# Fitting a nanobody to an LSM domain-containing protein

The starting design is a 117-residue nanobody that rests all three CDR loops on its target, an LSM domain-containing protein.

Target sequence: MQLKEYWGKKVFLESKNGKIFRGKVSDYVYPEDNENGKESIIIDAVGYEFPYEFYENDIKKIEIIN

Starting nanobody: QLQLVESGGGLVQAGGSMRLSCAASGSITGGFMGWHRQAPGKQRELVAAISDRATYYDDSVKGRFTISRDNTKNTVYLQMNSLKVEDTAVYYCARIRLRPGDASYYWGQGTQVTVSS

Predicted complex (target, then binder):
């Protein structure tokens, strides 16, 4: 999964622990900027006060939406 | 590898002001940077956090503390005004990653702030 394609898009995301996040992917974090060497995305989701970060391993489902 | 180095702590009288700095060895954009504090015998608690679009303050410091950052210097600041004795603690800079059901933190070494009456 290439998380960079979602950067700047509005998405629906279901995490592996079952939480739902709908909102803009406000940032993309390159692998070299993460301690584990993997890419991640930041989502500014409705109903959450703070943005959340997702690695591929955190994501059950992600879709670009309007 | 990211390194976080806090500075600016010390002794200050109640009612005084102090500015803490946190210098990062790499980019601080993408997610949150935060200041936490740990008083003797207490758990480390979030004081303030900053991202590209949002700031957060614990209720105990609202109106007195201001978090800011300078992305060109990879530095985060905590301006502390109207200091109280209960603000005495070791203050830690952190890179904060909120994830579903979890949070991960990369910590600096801490700087002592002591507020005397």
């Amino acid at each position: 999964m290439q998380l960079k394609e979602y950067w700047g898009k509005k998405v629906f995301l279901e995490s592996k622990n079952g939480k739902i996040f709908r909102g803009k992917v406000s940032d993309y974090v390159y692998p070299e900027d993460n301690e584990n060497g993997k890419e991640s995305i930041i989502i500014d989701a409705v109903g959450y006060e703070f943005p959340y970060e997702f690695y591929e391993n955190d994501i059950k489902k992600i879709e670009i939406i309007n | 590898q990211l390194q976080l180095v806090e500075s600016g702590g010390g002794l200050v009288q109640a009612g005084g002001s102090m500015r803490l700095s946190c210098a990062a060895s790499g980019s601080i954009t993408g997610g949150f940077m935060g200041w936490h504090r740990q008083a003797p015998g207490k758990q480390r608690e979030l004081v303030a956090a900053i991202s590209d679009r949002a700031t957060y303050y614990d209720d105990s410091v609202k109106g007195r503390f201001t978090i800011s950052r300078d992305n060109t210097k990879n530095t985060v600041y905590l301006q502390m005004n109207s200091l109280k004795v209960e603000d005495t603690a070791v203050y830690y800079c952190a890179r904060i990653r909120l994830r579903p059901g979890d949070a991960s933190y990369y910590w600096g070494q801490g700087t002592q702030v002591t507020v005397s009456s």

Numbering runs sequentially along each chain, with no antibody scheme, and residues are the nanobody's unless called the target's. CDR1 and CDR2 sit around target F50, P51 and D44. CDR3 runs past acidic target E53 and D58 to reach target F21 and F54.

The structures are computed, so every effect on binding is a prediction, not a measurement. Each round makes one swap in the template, the best design so far.

## Round 1: G101Y

G101 in CDR3 only grazes target N17 and K19. What does a tyrosine do here?

Prediction: Modelled affinity is about level, and the template stays. Tyrosine lies against target K16 and N17 and hydrogen-bonds to the latter's backbone. However, G30 loses its bond to target D27 and P100 leaves target F21, perhaps cancelling the gain.

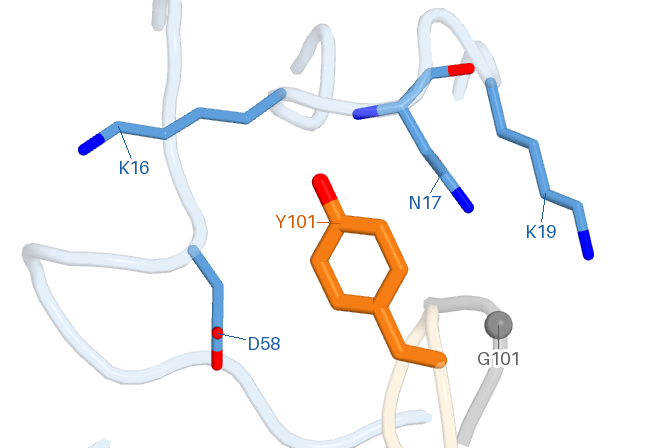
G101Y, with the old residue gray, the new one orange, and target K16, N17, K19 and D58 blue. Here and below, any dashes link polar atoms that lie close in one sampled model; the text follows the consensus of the predictions, so the two can differ.

## Round 2: R97F

R97 in CDR3 hydrogen-bonds to target N34 and forms a salt bridge with target E53. How does phenylalanine compare?

Prediction: Computed affinity falls, so arginine stays. The variant has no reliable pose to inspect, but a nonpolar ring can supply neither interaction, which is the likely cost.

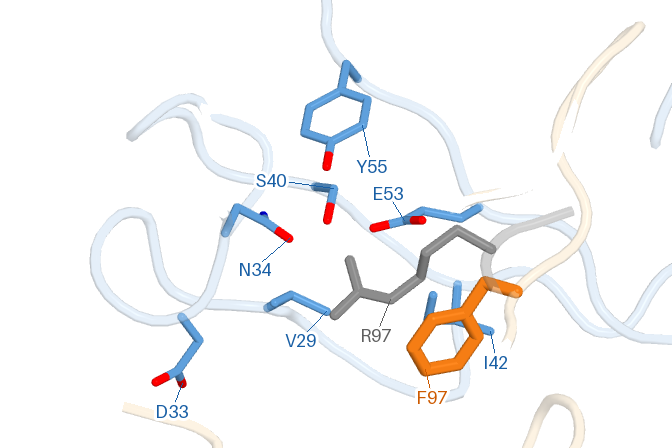
R97F near target D33, N34, E53 and Y55.

## Round 3: Y56V

Y56 in CDR2 leans on target F50. What happens with the smaller valine?

Prediction: There is little change in expected affinity, and the template stands. Valine still reaches target F50, although F32 loses target P51. The contact apparently needs no aromatic ring.

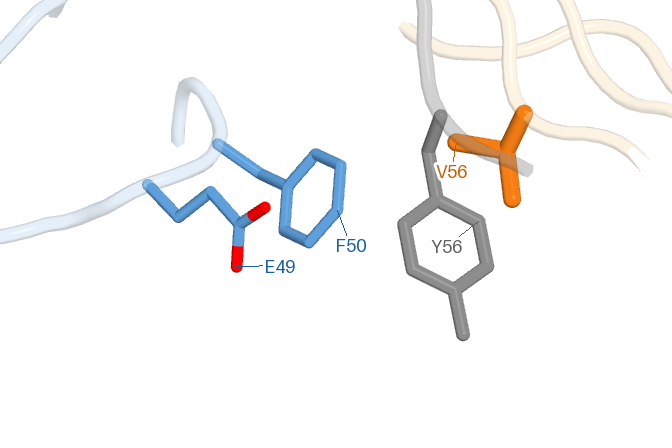
Y56V beside target E49 and F50.

## Round 4: L98F

L98 in CDR3 touches target F50 and Y52, while its backbone hydrogen-bonds to that of target E53. What does phenylalanine change?

Prediction: Modelled affinity holds steady, and leucine is kept. The ring retains target F50 but loses target Y52, while R53 picks up target S26. The backbone bond survives, which may explain the tolerance.

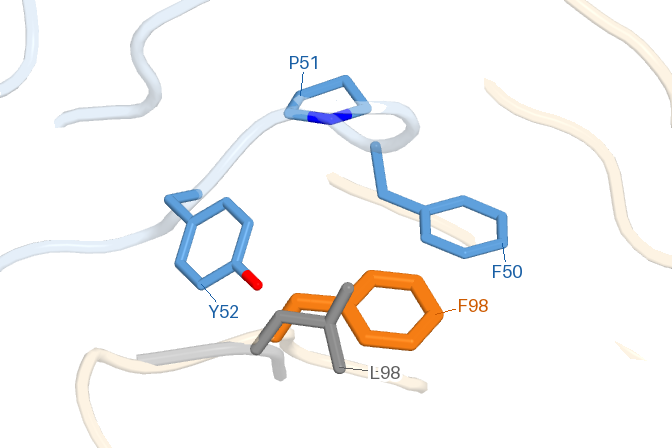
L98F with target F50, P51 and Y52.

## Round 5: G101N

G101 lies just within reach of target N17 and K19. How does a polar asparagine fare?

Prediction: The swap leaves predicted affinity much the same and is set aside. Asparagine hydrogen-bonds to target N17, while P100 gains a backbone bond to target K19 and loses target F21, seemingly an even trade.

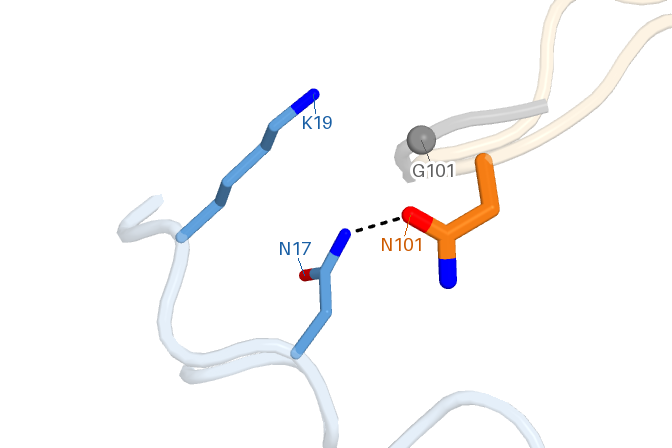
G101N beside target N17 and K19.

## Round 6: R97I

R97 pairs with target N34 and E53. What follows from a branched, hydrophobic isoleucine?

Prediction: Expected affinity falls, and the template keeps arginine. Again, no trustworthy pose emerges. Two differently shaped nonpolar residues both lose ground, suggesting that this acidic patch calls for charge and hydrogen-bond donors.

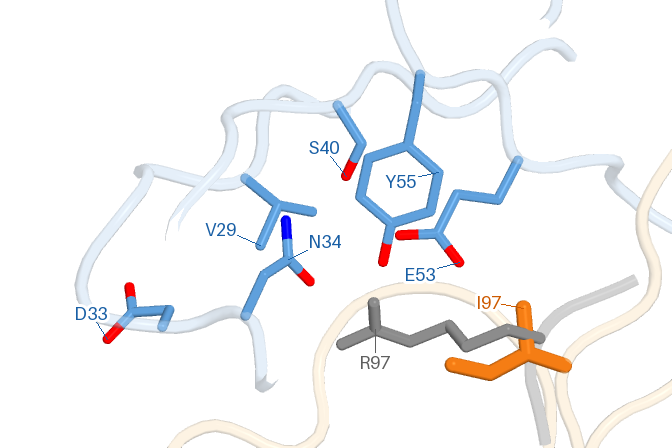
R97I near target D33, N34, E53 and Y55.

## Round 7: G101E

G101 skims target N17 and the positively charged target K19. Does a negative charge matter here?

Prediction: Computed affinity hardly moves, so glycine remains. Glutamate touches target N17 without forming a salt bridge, and P100 again exchanges target F21 for a bond to target K19. Position 101 appears fairly indifferent to side-chain chemistry.

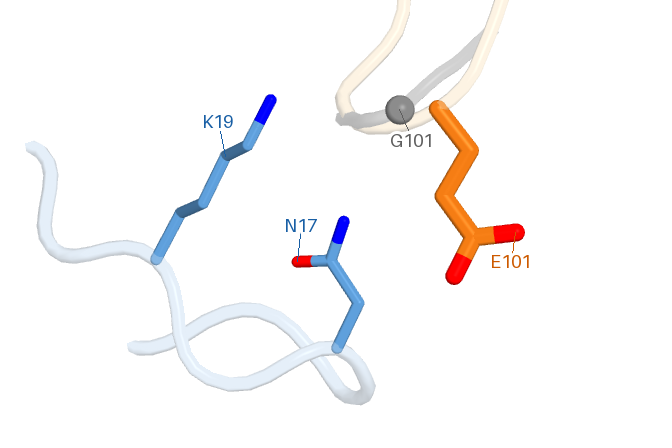
G101E beside target N17 and K19.

## Round 8: Y56R

Y56 rests against target F50. What if it becomes a long, positive arginine?

Prediction: Modelled affinity rises, and Y56R enters the template. Arginine keeps the contact with target F50 and adds a salt bridge to target E49, which neither tyrosine nor valine can make. S51 also meets target F50, and R53 bonds to the backbone of target A45.

These gains seem to outweigh several costs. R53 loses its salt bridge to target D44, and the like-charged D52 comes close to that residue. G30 also lets go of target D27, and L98 of target F50.

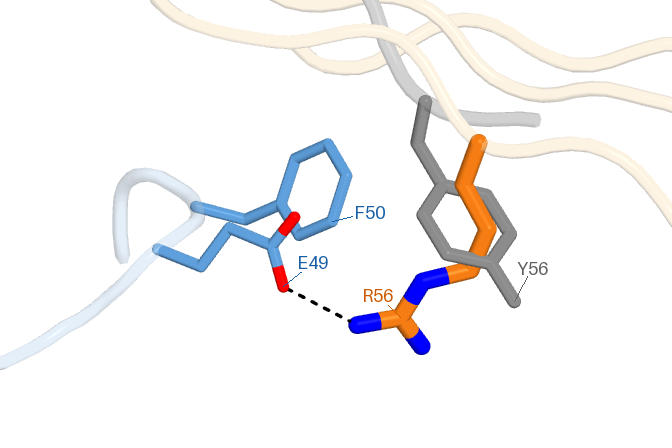
Y56R beside target E49 and F50.

## Round 9: R99G

R99 in CDR3 lies along target E53 and Y55 and bridges to target D58. What does removing its side chain do?

Prediction: Expected affinity is roughly unchanged, and the template retains R99. Glycine only brushes target Y52 and E53, but other positions may compensate. R95 bridges to target E53, and the backbones of G30 and P100 bond to target D27 and N17, respectively.

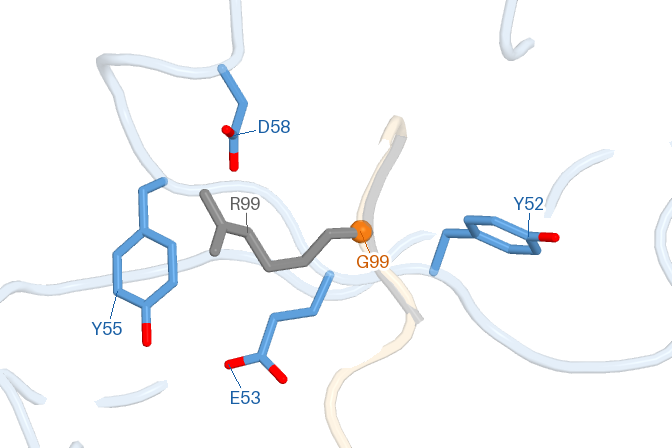
R99G with target Y52, E53, Y55 and D58.

## Round 10: L98R

L98 now touches target Y52 and keeps its backbone bond to target E53. How does arginine sit here?

Prediction: With this swap, computed affinity falls, so leucine stays. Arginine meets target F50 and preserves the backbone bond, but the pose shifts. S51 leaves target F50 and P51, although R53 regains its bridge to target D44. Since phenylalanine is tolerated, charge may suit this aromatic patch poorly.

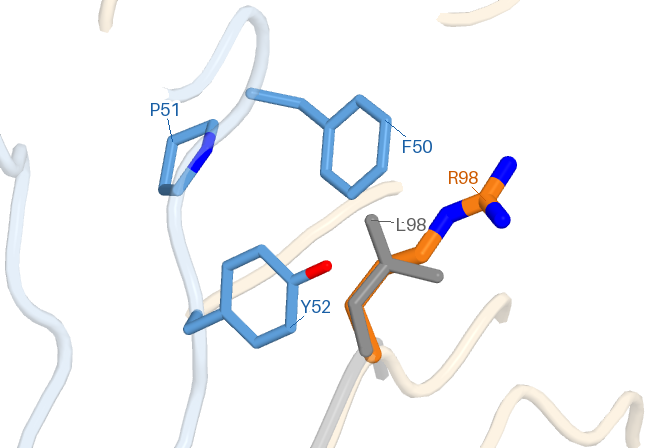
L98R with target F50, P51 and Y52.

## Round 11: F32W

F32 in CDR1 contacts target F50. What comes of the larger tryptophan?

Prediction: Modelled affinity falls, and the swap is dropped. Tryptophan touches target P51 instead of target F50, S51 loses both, and R53 loses its bond to target A45. The extra bulk probably holds CDR2 away.

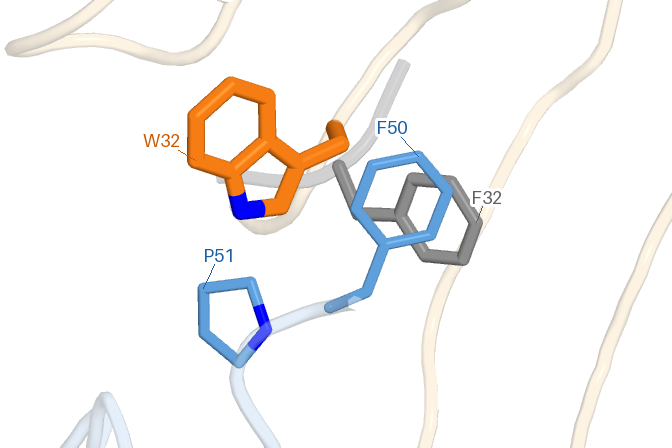
F32W beside target F50 and P51.

## Round 12: R53G

R53 in CDR2 rests on target D44 and hydrogen-bonds to the backbones of target A45 and Y48. What happens with glycine?

Prediction: Expected affinity falls, leaving the template as it is. Glycine makes no lasting contact, S51 parts from target F50 and P51, and R56 loses its bridge to target E49. R53 may help seat the whole loop.

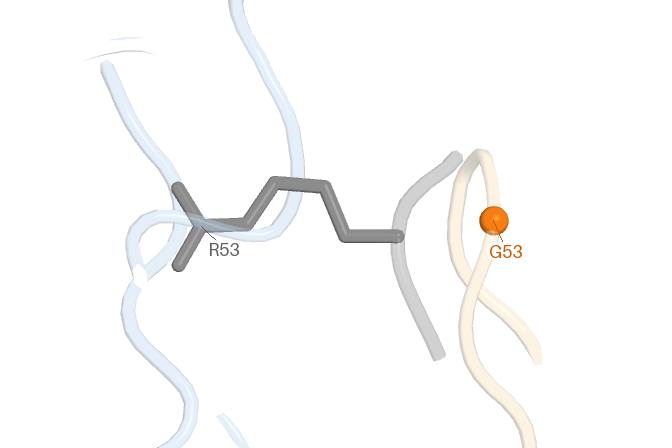
R53G, with the old binder laid onto the new pose.

## Round 13: P100R

P100 in CDR3 sits against target S15, F21 and F54. How does the site respond to arginine?

Prediction: Computed affinity falls sharply, and proline stays. No dependable pose is available to show why. A long, charged chain plausibly fits badly where a compact ring meets aromatic residues.

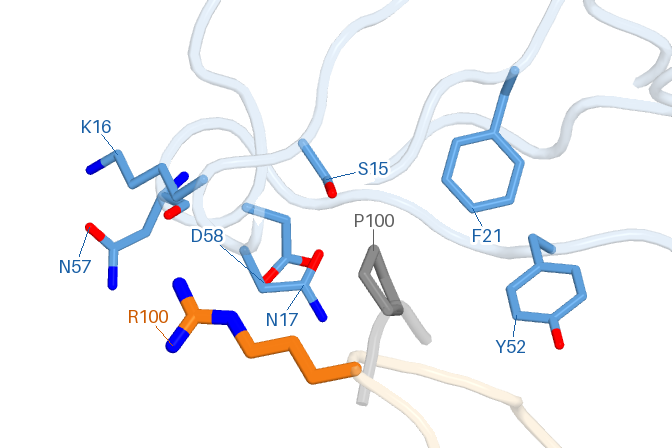
P100R laid onto the earlier design's pose, near target S15, N17, F21 and D58.

## Round 14: P100I

P100 offers target S15, F21 and F54 a nonpolar surface. What about isoleucine, which is also nonpolar?

Prediction: Here modelled affinity falls, so proline is retained. Isoleucine touches target K19, F21 and Y52 but misses target S15 and F54. L98 gains target F50 as S51 loses it. Proline's shape and rigidity seem to matter beyond its hydrophobicity.

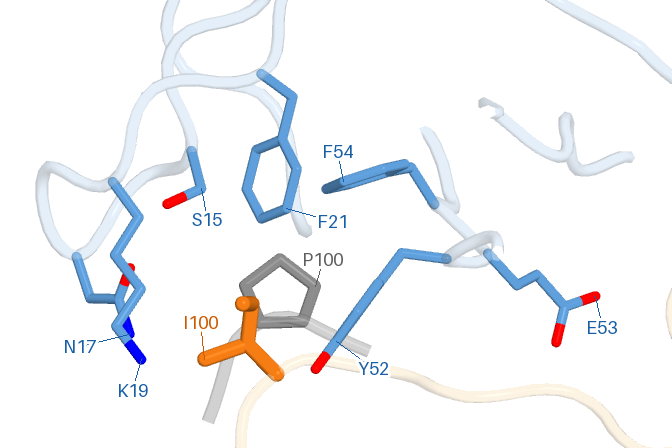
P100I among target S15, K19, F21, Y52 and F54.

## Round 15: D102G

D102 in CDR3 has no stable contact with the target. Does glycine make a difference?

Prediction: Expected affinity rises, and D102G joins Y56R in the template. Glycine has no stable contact either, but R95 now bridges to target E53, R97 bridges to target E35, and the P100 backbone bonds to target N17. D52 no longer crowds target D44, while R53 loses its bond to target A45 and R99 its contact with target E53. Removing a negative charge, or loosening the loop, may free nearby arginines to engage this acidic surface.

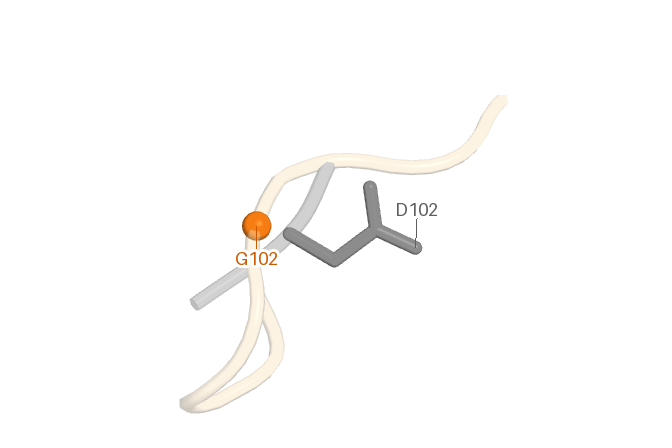
Close-up of D102G in the nanobody.

## Round 16: P100Q

P100 now touches target S15, F21, F54 and D58, with backbone bonds to target N17 and K19. What does a neutral, polar glutamine do?

Prediction: A steep fall in computed affinity keeps proline in place. Glutamine hydrogen-bonds to target S15 and N17 and touches target F21, but loses target F54. The new salt bridges of R95 and R97 also vanish, suggesting that proline helps organize the loop.

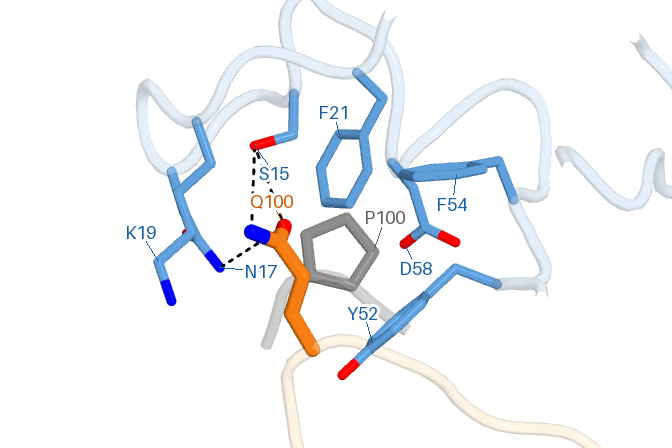
P100Q among target S15, N17, F21 and F54.

## Round 17: R53H

R53 lies against target D44. How does the shorter, mostly uncharged histidine compare?

Prediction: Modelled affinity falls, and arginine remains. Histidine touches target S26 and D44, F32 gains target P51, and Y106 loses target E35. These contacts do not clearly explain the fall, though histidine and glycine both lack arginine's reach and full charge.

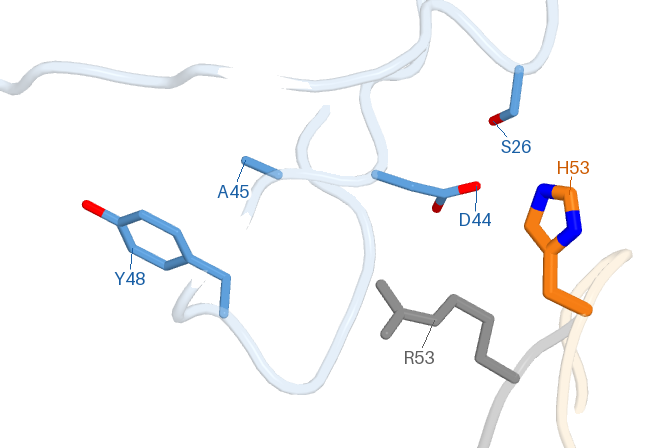
R53H near target S26, D44, A45 and Y48.

## Round 18: F32V

F32 sets its ring against target F50. What happens with a small, branched valine?

Prediction: Computed affinity rises sharply, and F32V enters the template. Valine touches both target F50 and P51, and A49 now reaches target F50 too. Given the loss with tryptophan, less bulk here probably lets CDR2 close around the target's ring.

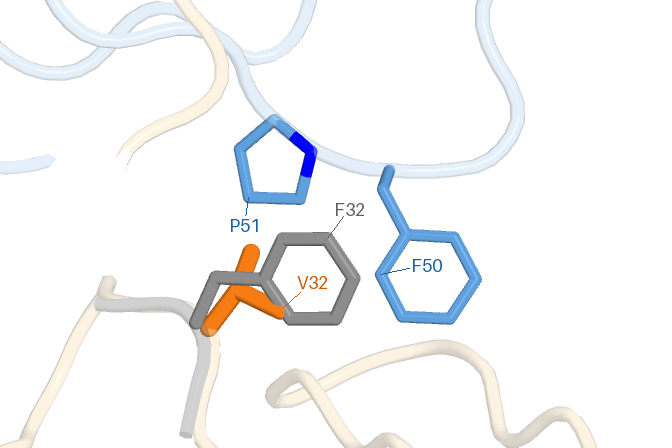
F32V beside target F50 and P51.

## The design with F32V, Y56R and D102G

The best design carries these three swaps. Its interface is confidently modelled, and its predicted affinity is far above that of the starting design.

Final nanobody: QLQLVESGGGLVQAGGSMRLSCAASGSITGGVMGWHRQAPGKQRELVAAISDRATRYDDSVKGRFTISRDNTKNTVYLQMNSLKVEDTAVYYCARIRLRPGGASYYWGQGTQVTVSS

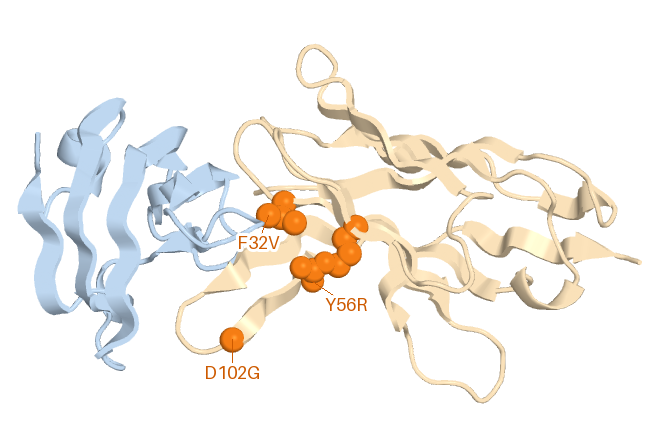
The final complex, with the target pale blue, the nanobody pale orange and the changed side chains as orange spheres.

## What does this target want?

Around target F50 and P51, the predictions favor a close fit of small residues: V32, supported by A49, S51 and A54. Beside them, they favor a hydrophobic residue at 98 and arginine at 56, which both touches target F50 and pairs with target E49.

Along the acidic surface, they favor arginine at 53 and 97, with R95 adding a salt bridge, and glycine over aspartate at 102. Against target F21 and F54, proline at 100 beats every alternative tried. Positions 99 and 101 appear more forgiving.

The predictions argue against extra bulk at 32, shorter side chains at 53, nonpolar residues at 97, arginine at 98 and, above all, a long polar or charged residue in place of P100.